# Antibody Fv mutations against an ASCH domain-containing protein

Target sequence: MTSPAGQQRPLRAFTVHQPYAWSIVHGTKNVENRTRNIAGQYRGLVAIHAGKTFDPTALDFVRDQGDHPPTEPALLRGHIIGVVELVDVTHHHPSSWALPDHLHLVLVNPRPLPTPLPYRGALGLWTPAADTAAAIHAQLRS

Starting Fv: VH: QVQLVETGGGLVQPGGSLRLSCEASEIKIRLNDMTWVRQAPGKGLEWVSLINPGGGKLLSDSLKGRFTVSRDNSKNTMNLEMNSLRAGDTAVYYCARNLEESYPAFDVWGQGTTVTVSS VL: AIQLTQSPSSLSASVGDRVTITCQATHDIDEAINWYQQKPGKAPKLLIYDADDLYTGVPSRFSGSGFGTTFTFTISSLQPEDIATYFCHQTYNYPLIFGPGTKVEIK

Modelled complex:
């Protein structure tokens, strides 16, 4: 098989409130803050699922980072909106997105999906259904 | 194991003030989304306020200007400052935390503290 | 803000009966609904989150379903310890409104 970067590791996903999900995929958010290690030993491709909840407390913080998300009605919810690479889990990432005393899931290479997929999220780091993972990979090849 | 304990309730006259505290054990308040919920006698549950690890705060629109939520990380407490109290503020006040950062379901609740506003 | 109604407001049933409670939202909230149990004089307890996900340690006789604006909570076989008031709770938008509650009693 010819694709080392595409080595068969199951695609995983995690759910993030809006507008933070937008900032991961389209903005500058390169760290996800969690109080427990939802990723375990997993490193690699992660789908970003925008959850059903909008977090209005995030607006000032996101704007202070230099991110300009669309207004709340234009933000997708309940969709897989993009893909990143999870490269590290650490406590002391220097990013301005990193909160103290949290684990920092370090995210690189954001790629928006051309056609975001309606999908129900779950807690922690979860696994999309095989047909959904295939649809995501197909969009990334285009 | 994880416990939340509210204190500071009592009897107060209309126009008075109270400060409620929620103390946590086995979790850090500063690392959790923390919520106040109240319940008037014989009535349903009413969401009051949120404070989250990033310092973001929300209050119910009807309570803005009278109530303030805060936390004291050194004491591991969340606080609710209540001013200009009215009879309609009579309730049991609960603190609660979210199940997970990505979903607001309240999986741990305190036993509540009672606030009674009467003349 | 999103408003919730519950029906019925109260009910009585026999031990072993199937009990069903409906929650209606004024807006489409996808699956963003939780269900809580509250016994007299006690704090609420989480039973179901995200419409149909059973919280850890909750007996399997409790279940939920629904999408959009109409949600259903079911006790498949009512037990004596299930006497309580049951609340739905929407998590789509702040303020996170609760339903008015349904009181369940044993005949």
């Amino acid at each position: 098989m010819t694709s080392p970067a595409g080595q068969q590791r199951p695609l995983r996903a995690f759910t993030v409130h809006q507008p933070y999900a937008w900032s991961i995929v389209h903005g500058t958010k390169n760290v996800e803050n969690r109080t427990r290690n939802i990723a375990g030993q997993y490193r690699g491709l992660v789908a970003i699922h925008a959850g059903k909840t909008f977090d209005p407390t995030a607006l000032d913080f996101v704007r202070d980072q230099g991110d300009h998300p669309p207004t709340e009605p234009a933000l997708l919810r309940g969709h897989i909106i993009g893909v990143v690479e999870l490269v590290d889990v650490t406590h002391h990432h220097p990013s301005s997105w990193a909160l103290p005393d949290h684990l920092h899931l370090v995210l690189v290479n954001p790629r928006p999906l051309p056609t975001p997929l309606p999908y129900r999220g779950a807690l922690g780091l979860w696994t999309p259904a095989a047909d959904t993972a295939a649809a995501i990979h197909a969009q990334l090849r285009s | 194991q994880v416990q939340l304990v509210e204190t500071g309730g009592g009897l107060v006259q209309p126009g008075g003030s109270l400060r409620l505290s929620c103390e946590a054990s086995e979790i850090k308040i500063r690392l959790n989304d923390m919520t106040w919920v109240r319940q008037a006698p014989g009535k349903g549950l009413e969401w009051v306020s949120l404070i989250n690890p990033g310092g973001g705060k929300l209050l119910s629109d009807s309570l803005k200007g009278r109530f303030t939520v805060s936390r004291d990380n050194s004491k591991n407490t969340m606080n609710l400052e209540m001013n200009s109290l009215r009879a309609g503020d009579t309730a049991v006040y609960y603190c609660a935390r979210n199940l997970e950062e990505s979903y607001p379901a309240f999986d741990v609740w305190g036993q509540g503290t009672t606030v009674t506003v009467s003349s | 803000a999103i408003q919730l109604t519950q029906s019925p407001s109260s009910l009585s049933a026999s031990v072993g009966d199937r009990v069903t409670i409906t929650c209606q939202a004024t807006h489409d909230i996808d699956e963003a609904i939780n269900w809580y149990q509250q016994k007299p004089g006690k704090a609420p307890k989480l039973l179901i989150y995200d419409a149909d996900d059973l919280y850890t340690g909750v007996p399997s006789r409790f279940s939920g379903s629904g999408f959009g604006t109409t949600f259903t909570f079911t006790i498949s076989s009512l037990q004596p310890e299930d006497i309580a008031t049951y609340f739905c709770h929407q998590t789509y938008n702040y303020p996170l409104i609760f339903g008015p509650g349904t009181k369940v009693e044993i005949k």

The site on this ASCH domain-containing protein was mostly loops. It included a basic patch at Arg34 and Arg36, further positive charges at Lys52, Arg77 and Arg120, an exposed Leu123, and a short helix bearing Pro56 and Thr57. Antibody residues are marked HC (heavy chain) or LC (light chain), and unmarked residues belong to the target. Numbering is sequential along each chain. All structures and binding effects here were computed, and none was measured in a laboratory.

Mutant 1. For binding to the target, HC Pro104 to Phe with LC Glu31 to Leu was predicted to be harmful. HC Phe104 packed on Thr53, which the proline had only grazed. LC Leu31 still lay against Arg120 but could not keep the salt bridge to Lys52, which passed to LC Asp50. Nearby, HC Leu99 lost Leu123, so replacing the rigid proline may have disturbed CDR-H3. The starting design was kept.

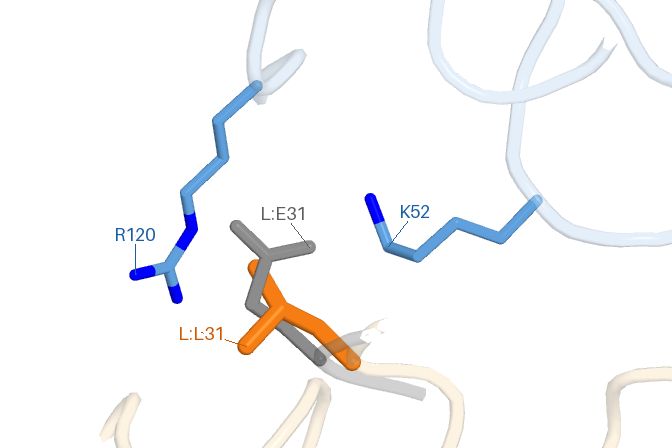
LC Glu31 to Leu beside Lys52 and Arg120, with the old side chain gray, the new one orange and target residues blue. Each close-up shows one of several predicted models, with close polar atoms joined by dashes; the text follows the consensus of the predictions, so the two can differ.

Mutant 2. On the matter of HC Glu101 to Asp, predicted binding suffered greatly. The glutamate had packed on Arg34 and hydrogen-bonded to the side chain and backbone of Thr35. The mutant could not be placed reliably on the target, so its contacts offered no explanation. It was dropped.

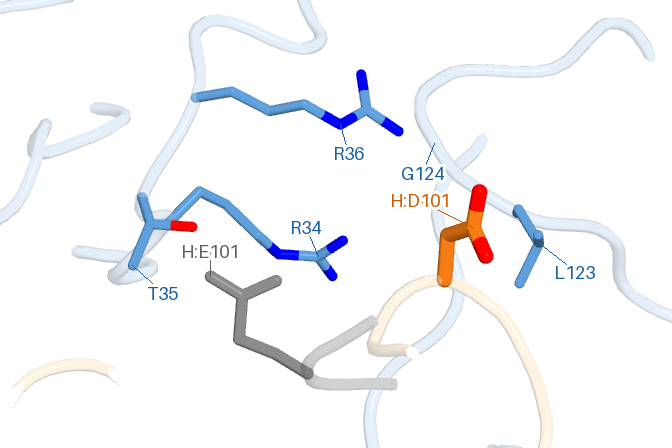
HC Glu101 to Asp, laid onto the earlier design's pose, with Arg34, Thr35 and Arg36.

Mutant 3. LC Asp50 to Val with LC Asp52 to Asn was likely a large setback, going by the prediction. Both CDR-L2 aspartates had formed salt bridges with Arg120. Their neutral replacements held it only by hydrogen bonds, suggesting that this arginine needed opposing charge. Neither mutation was kept.

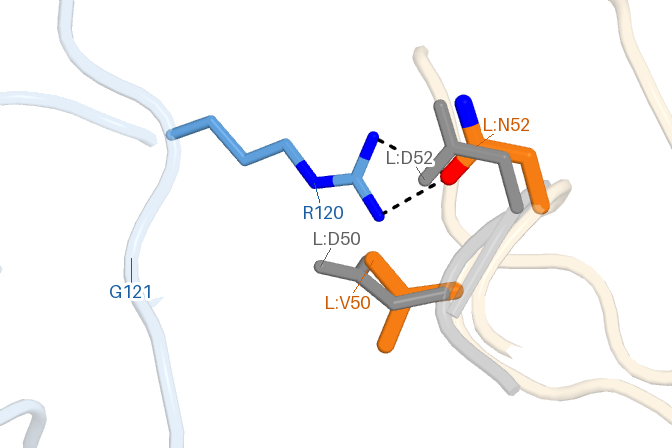
LC Asp50 to Val and LC Asp52 to Asn near Arg120 and Gly121.

Mutant 4. For binding to the target, HC Asp33 to Tyr was predicted to be beneficial. The CDR-H1 aspartate had made no lasting contact, whereas the tyrosine packed on Asp55 and hydrogen-bonded to it. HC Leu50 and HC Asn52 also gained contacts with Thr57. A long, neutral hydrogen-bond donor probably suited the acidic Asp55 better than another acid did. This became the best design so far.

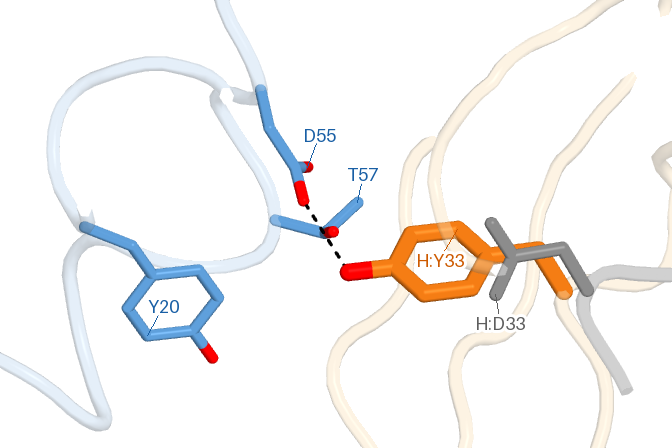
HC Asp33 to Tyr with Tyr20, Asp55 and Thr57.

Mutant 5. On the matter of LC Asp52 to Glu with LC Asn93 to Leu, computed binding was essentially unaffected. The longer acid preserved the salt bridge to Arg120. In CDR-L3, LC Leu93 gave up a hydrogen bond to Arg77 and packed on Glu72 instead, perhaps an even trade. The mutations were not carried forward.

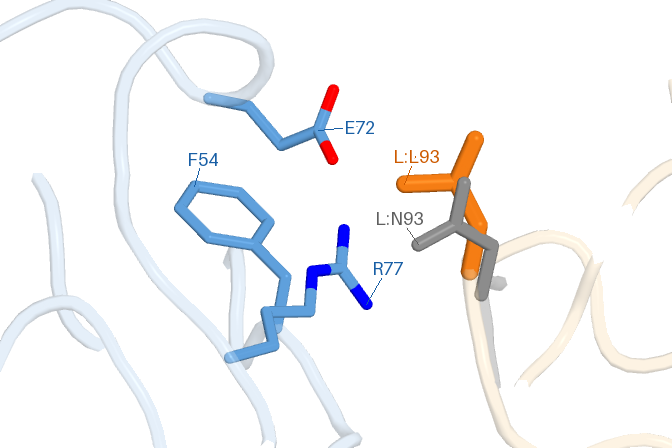
LC Asn93 to Leu among Phe54, Glu72 and Arg77.

Mutant 6. HC Glu100 to Asp with HC Glu101 to Asp was likely an improvement in the model. HC Asp100 kept the Arg36 salt bridge and Leu123 packing but let go of Arg34 and Gly124. HC Asp101 kept the glutamate's contacts and added packing on Thr35. Since the same mutation at HC 101 had fared badly in mutant 2, its effect apparently depended on context, either the shorter neighbor or HC Tyr33. Both aspartates joined the best design so far.

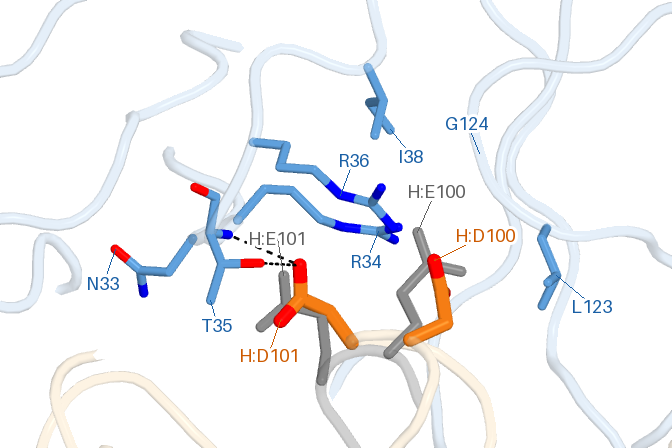
HC Glu100 to Asp and HC Glu101 to Asp with Arg34, Thr35, Arg36 and Leu123.

Mutant 7. For binding to the target, HC Leu99 to Arg with LC Asn93 to Asp was predicted to be very harmful. The arginine largely lost the leucine's hydrophobic contact with Leu123, and the adjacent aspartates lost their bonds to Arg36 and Thr35. LC Asp93 gained a salt bridge to Arg77 but sat close to the like-charged Glu72. Either new charge could have been responsible, and neither was kept.

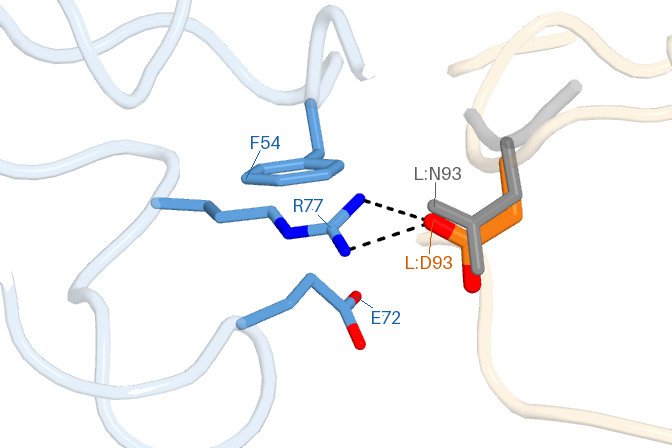
LC Asn93 to Asp among Phe54, Glu72 and Arg77.

Mutant 8. On the matter of HC Ser102 to Ala with LC Glu31 to Gly, predicted binding hardly changed. The alanine packed on Val16 as well as Thr15, while HC Asp100 lost its bridge to Arg36. The CDR-L1 glycine gave up the Lys52 salt bridge and Arg120 packing, which suggested that the glutamate was dispensable. The best design so far stood.

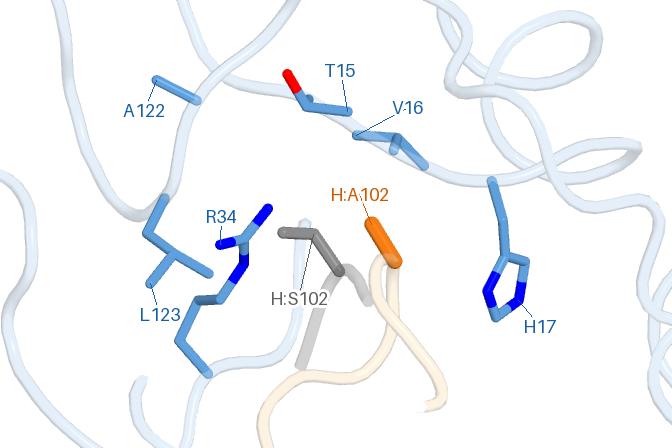
HC Ser102 to Ala near Thr15, Val16 and His17.

Mutant 9. HC Tyr33 to Asp with HC Ser102 to Asp was likely a major setback, as modelled. Reverting the tyrosine removed its contacts with His17 and Asp55, undoing the change that had helped in mutant 4. HC Asp102 made a backbone hydrogen bond to His17 but no longer packed on Thr15. Its own share of the loss was unclear, and the mutant was discarded.

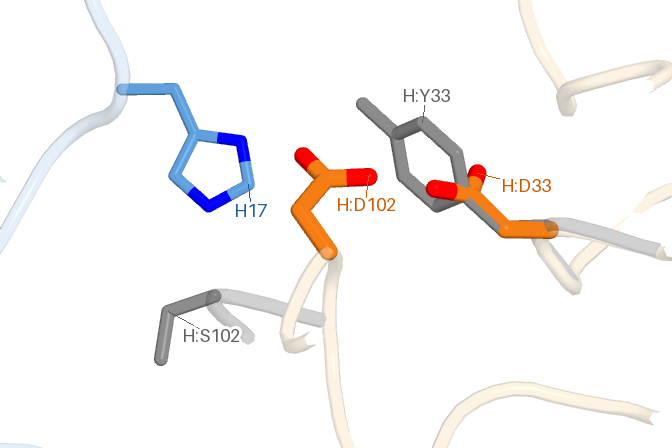
HC Ser102 to Asp and HC Tyr33 to Asp with His17, the old binder laid onto the new pose.

Mutant 10. For binding to the target, HC Gly56 to Glu with LC Asp30 to Glu was computed to be very harmful. In CDR-H2, HC Glu56 packed on Thr57 but brought its charge near Asp60, and HC Asn52 lost its bond to the Thr57 backbone. LC Glu30 only brushed Lys52, where the aspartate had packed. Repulsion and poorer fit were both plausible causes. Neither mutation was retained.

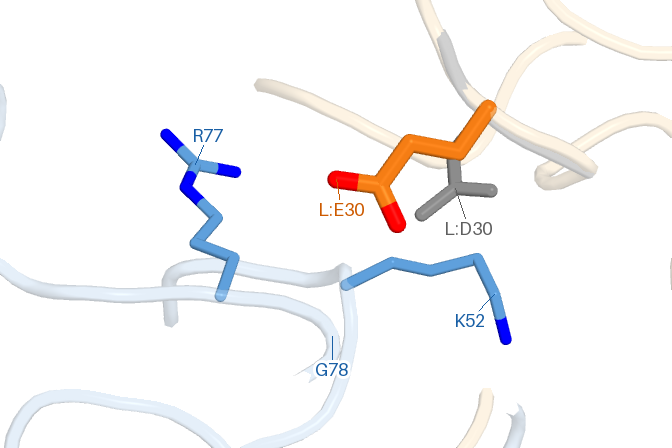
LC Asp30 to Glu near Lys52, Arg77 and Gly78.

Mutant 11. On the matter of HC Leu31 to His with LC Tyr92 to Gly, predicted binding suffered badly. The histidine added packing on Thr35 and hydrogen bonds to the target's Asp101. The glycine, however, lost the tyrosine's packing on Lys52 and Arg77 and its backbone bond with Phe54. Removing a ring that supported these long side chains may have outweighed the gains, although it was not tested alone. The pair was dropped.

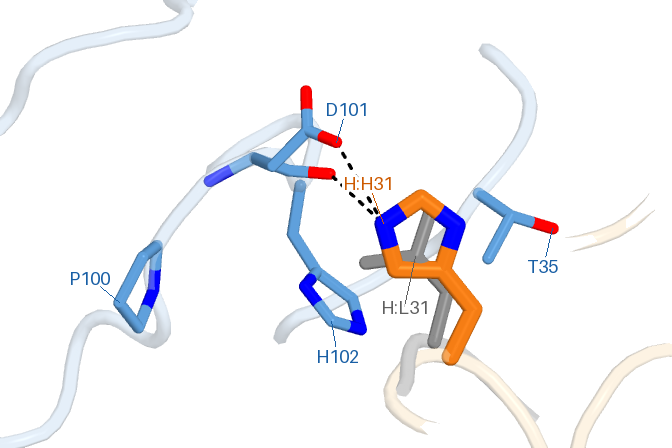
HC Leu31 to His beside the target's Thr35, Pro100, Asp101 and His102.

Mutant 12. HC Ser102 to Ala was likely a setback, according to the prediction. The alanine again reached Val16, but HC Asp100 lost Arg36 and HC Asp101 lost contacts with Thr35. The serine may have helped position these acids, and it stayed. Comparison with mutant 8 suggested that LC Glu31 to Gly had offset the cost there.

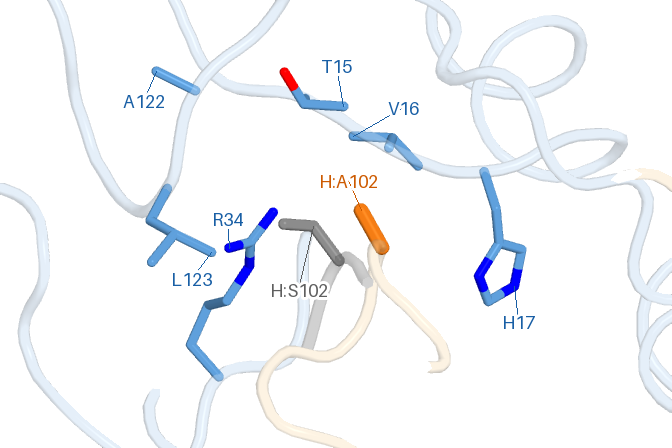
HC Ser102 to Ala with Thr15, Val16, His17 and Arg34.

Mutant 13. For binding to the target, HC Asp101 to Glu with LC Tyr49 to His was predicted to be harmful. The glutamate still packed on Arg34 and gained a backbone bond to His17, but it lost Thr35, and HC Asp100 lost Arg36. The smaller, more polar histidine did not maintain the framework tyrosine's packing on Leu123. Either loss could have mattered, and the best design so far was unchanged.

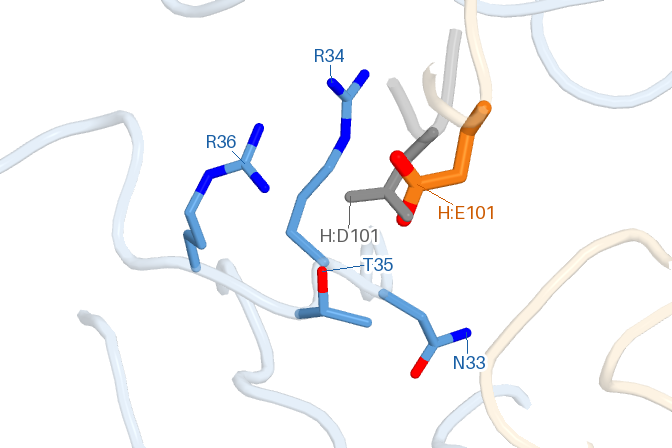
HC Asp101 to Glu along Asn33, Arg34, Thr35 and Arg36.

Mutant 14. On the matter of HC Asn32 to His, modelled binding was about the same. The CDR-H1 histidine packed on Thr35, which the asparagine had only skimmed, but the added contact seemed to count for little. The asparagine was retained.

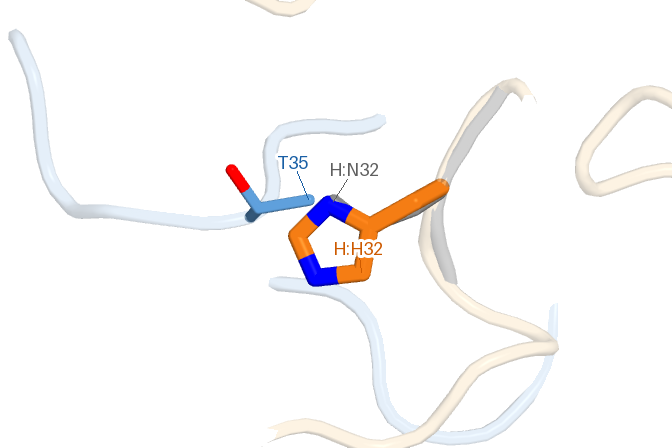
HC Asn32 to His beside Thr35.

Mutant 15. HC Gly54 to Ala with LC Glu31 to Gly was likely an improvement, as computed. The glycine in CDR-H2 had scarcely reached the target's Leu99, whereas the alanine's methyl packed on both it and Phe61, plausibly filling a small hydrophobic gap. LC Gly31 again surrendered the Lys52 salt bridge, but LC Asp30 and LC Asp50 paired with that lysine in this design. Neither mutation was tested alone, and both entered the best design so far.

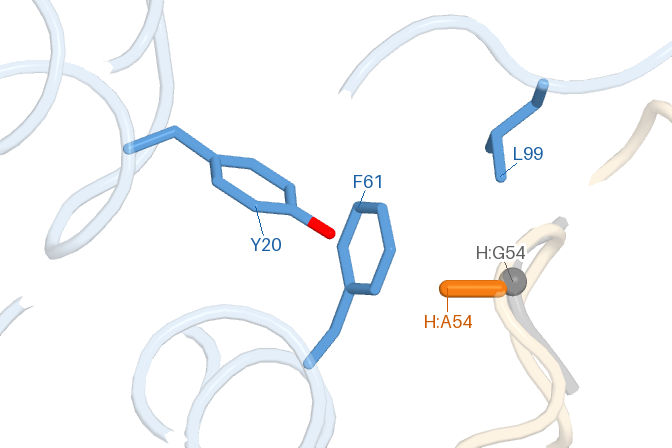
HC Gly54 to Ala with the target's Tyr20, Phe61 and Leu99.

Mutant 16. For binding to the target, HC Asn32 to His with HC Ala105 to Gly was predicted to be inconsequential. The histidine packed on Thr35 as in mutant 14, and neither residue at HC 105 in CDR-H3 made a lasting target contact. The mutations were not kept.

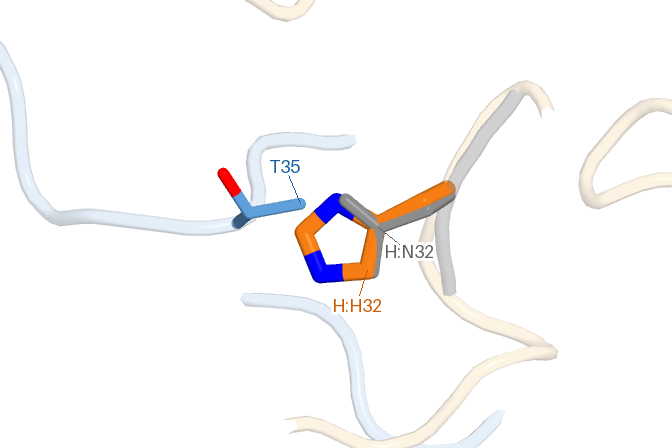
HC Asn32 to His next to Thr35.

The best design overall was mutant 15, which carried HC Asp33 to Tyr, HC Gly54 to Ala, HC Glu100 to Asp, HC Glu101 to Asp and LC Glu31 to Gly. It was predicted to bind far better than the starting Fv, with a confidently modelled interface.

Final Fv: VH: QVQLVETGGGLVQPGGSLRLSCEASEIKIRLNYMTWVRQAPGKGLEWVSLINPAGGKLLSDSLKGRFTVSRDNSKNTMNLEMNSLRAGDTAVYYCARNLDDSYPAFDVWGQGTTVTVSS VL: AIQLTQSPSSLSASVGDRVTITCQATHDIDGAINWYQQKPGKAPKLLIYDADDLYTGVPSRFSGSGFGTTFTFTISSLQPEDIATYFCHQTYNYPLIFGPGTKVEIK

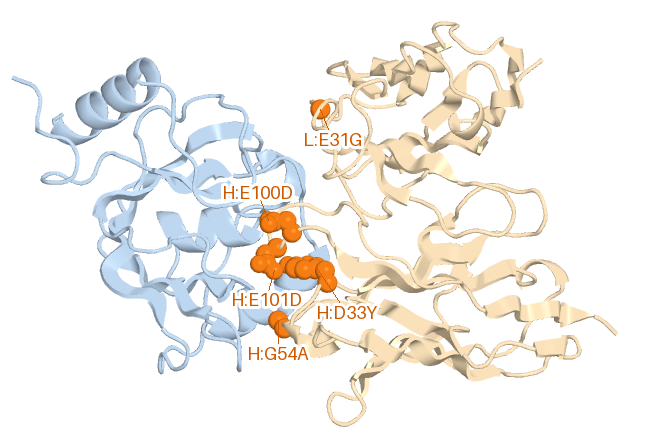
The final complex, with the target pale blue, the antibody pale orange and side chains that differ from the start as orange spheres.

The predictions favored acids facing the target's basic residues: LC Asp50, LC Asp52 and LC Asp53 around Arg120, LC Asp30 at Lys52, and HC Asp100 with HC Asp101 along Arg34 to Arg36. They favored HC Tyr33 as a hydrogen-bond donor to Asp55 and HC Ser102 against Thr15. The best design also placed hydrophobic or aromatic groups on Leu123 (HC Leu99 and LC Tyr49), Arg77 (LC Tyr92), and Phe61 and Leu99 (HC Ala54), while LC 31 needed no side chain.

The predictions argued against neutralizing the CDR-L2 acids, replacing HC Ser102 with alanine on its own, or shortening HC Glu101 alone in the starting design. On the weaker evidence of paired mutations, they also disfavored acids near Asp60 or Glu72, a charge at HC 99, a bulky ring at HC 104, and loss of the tyrosines at LC 49 and LC 92.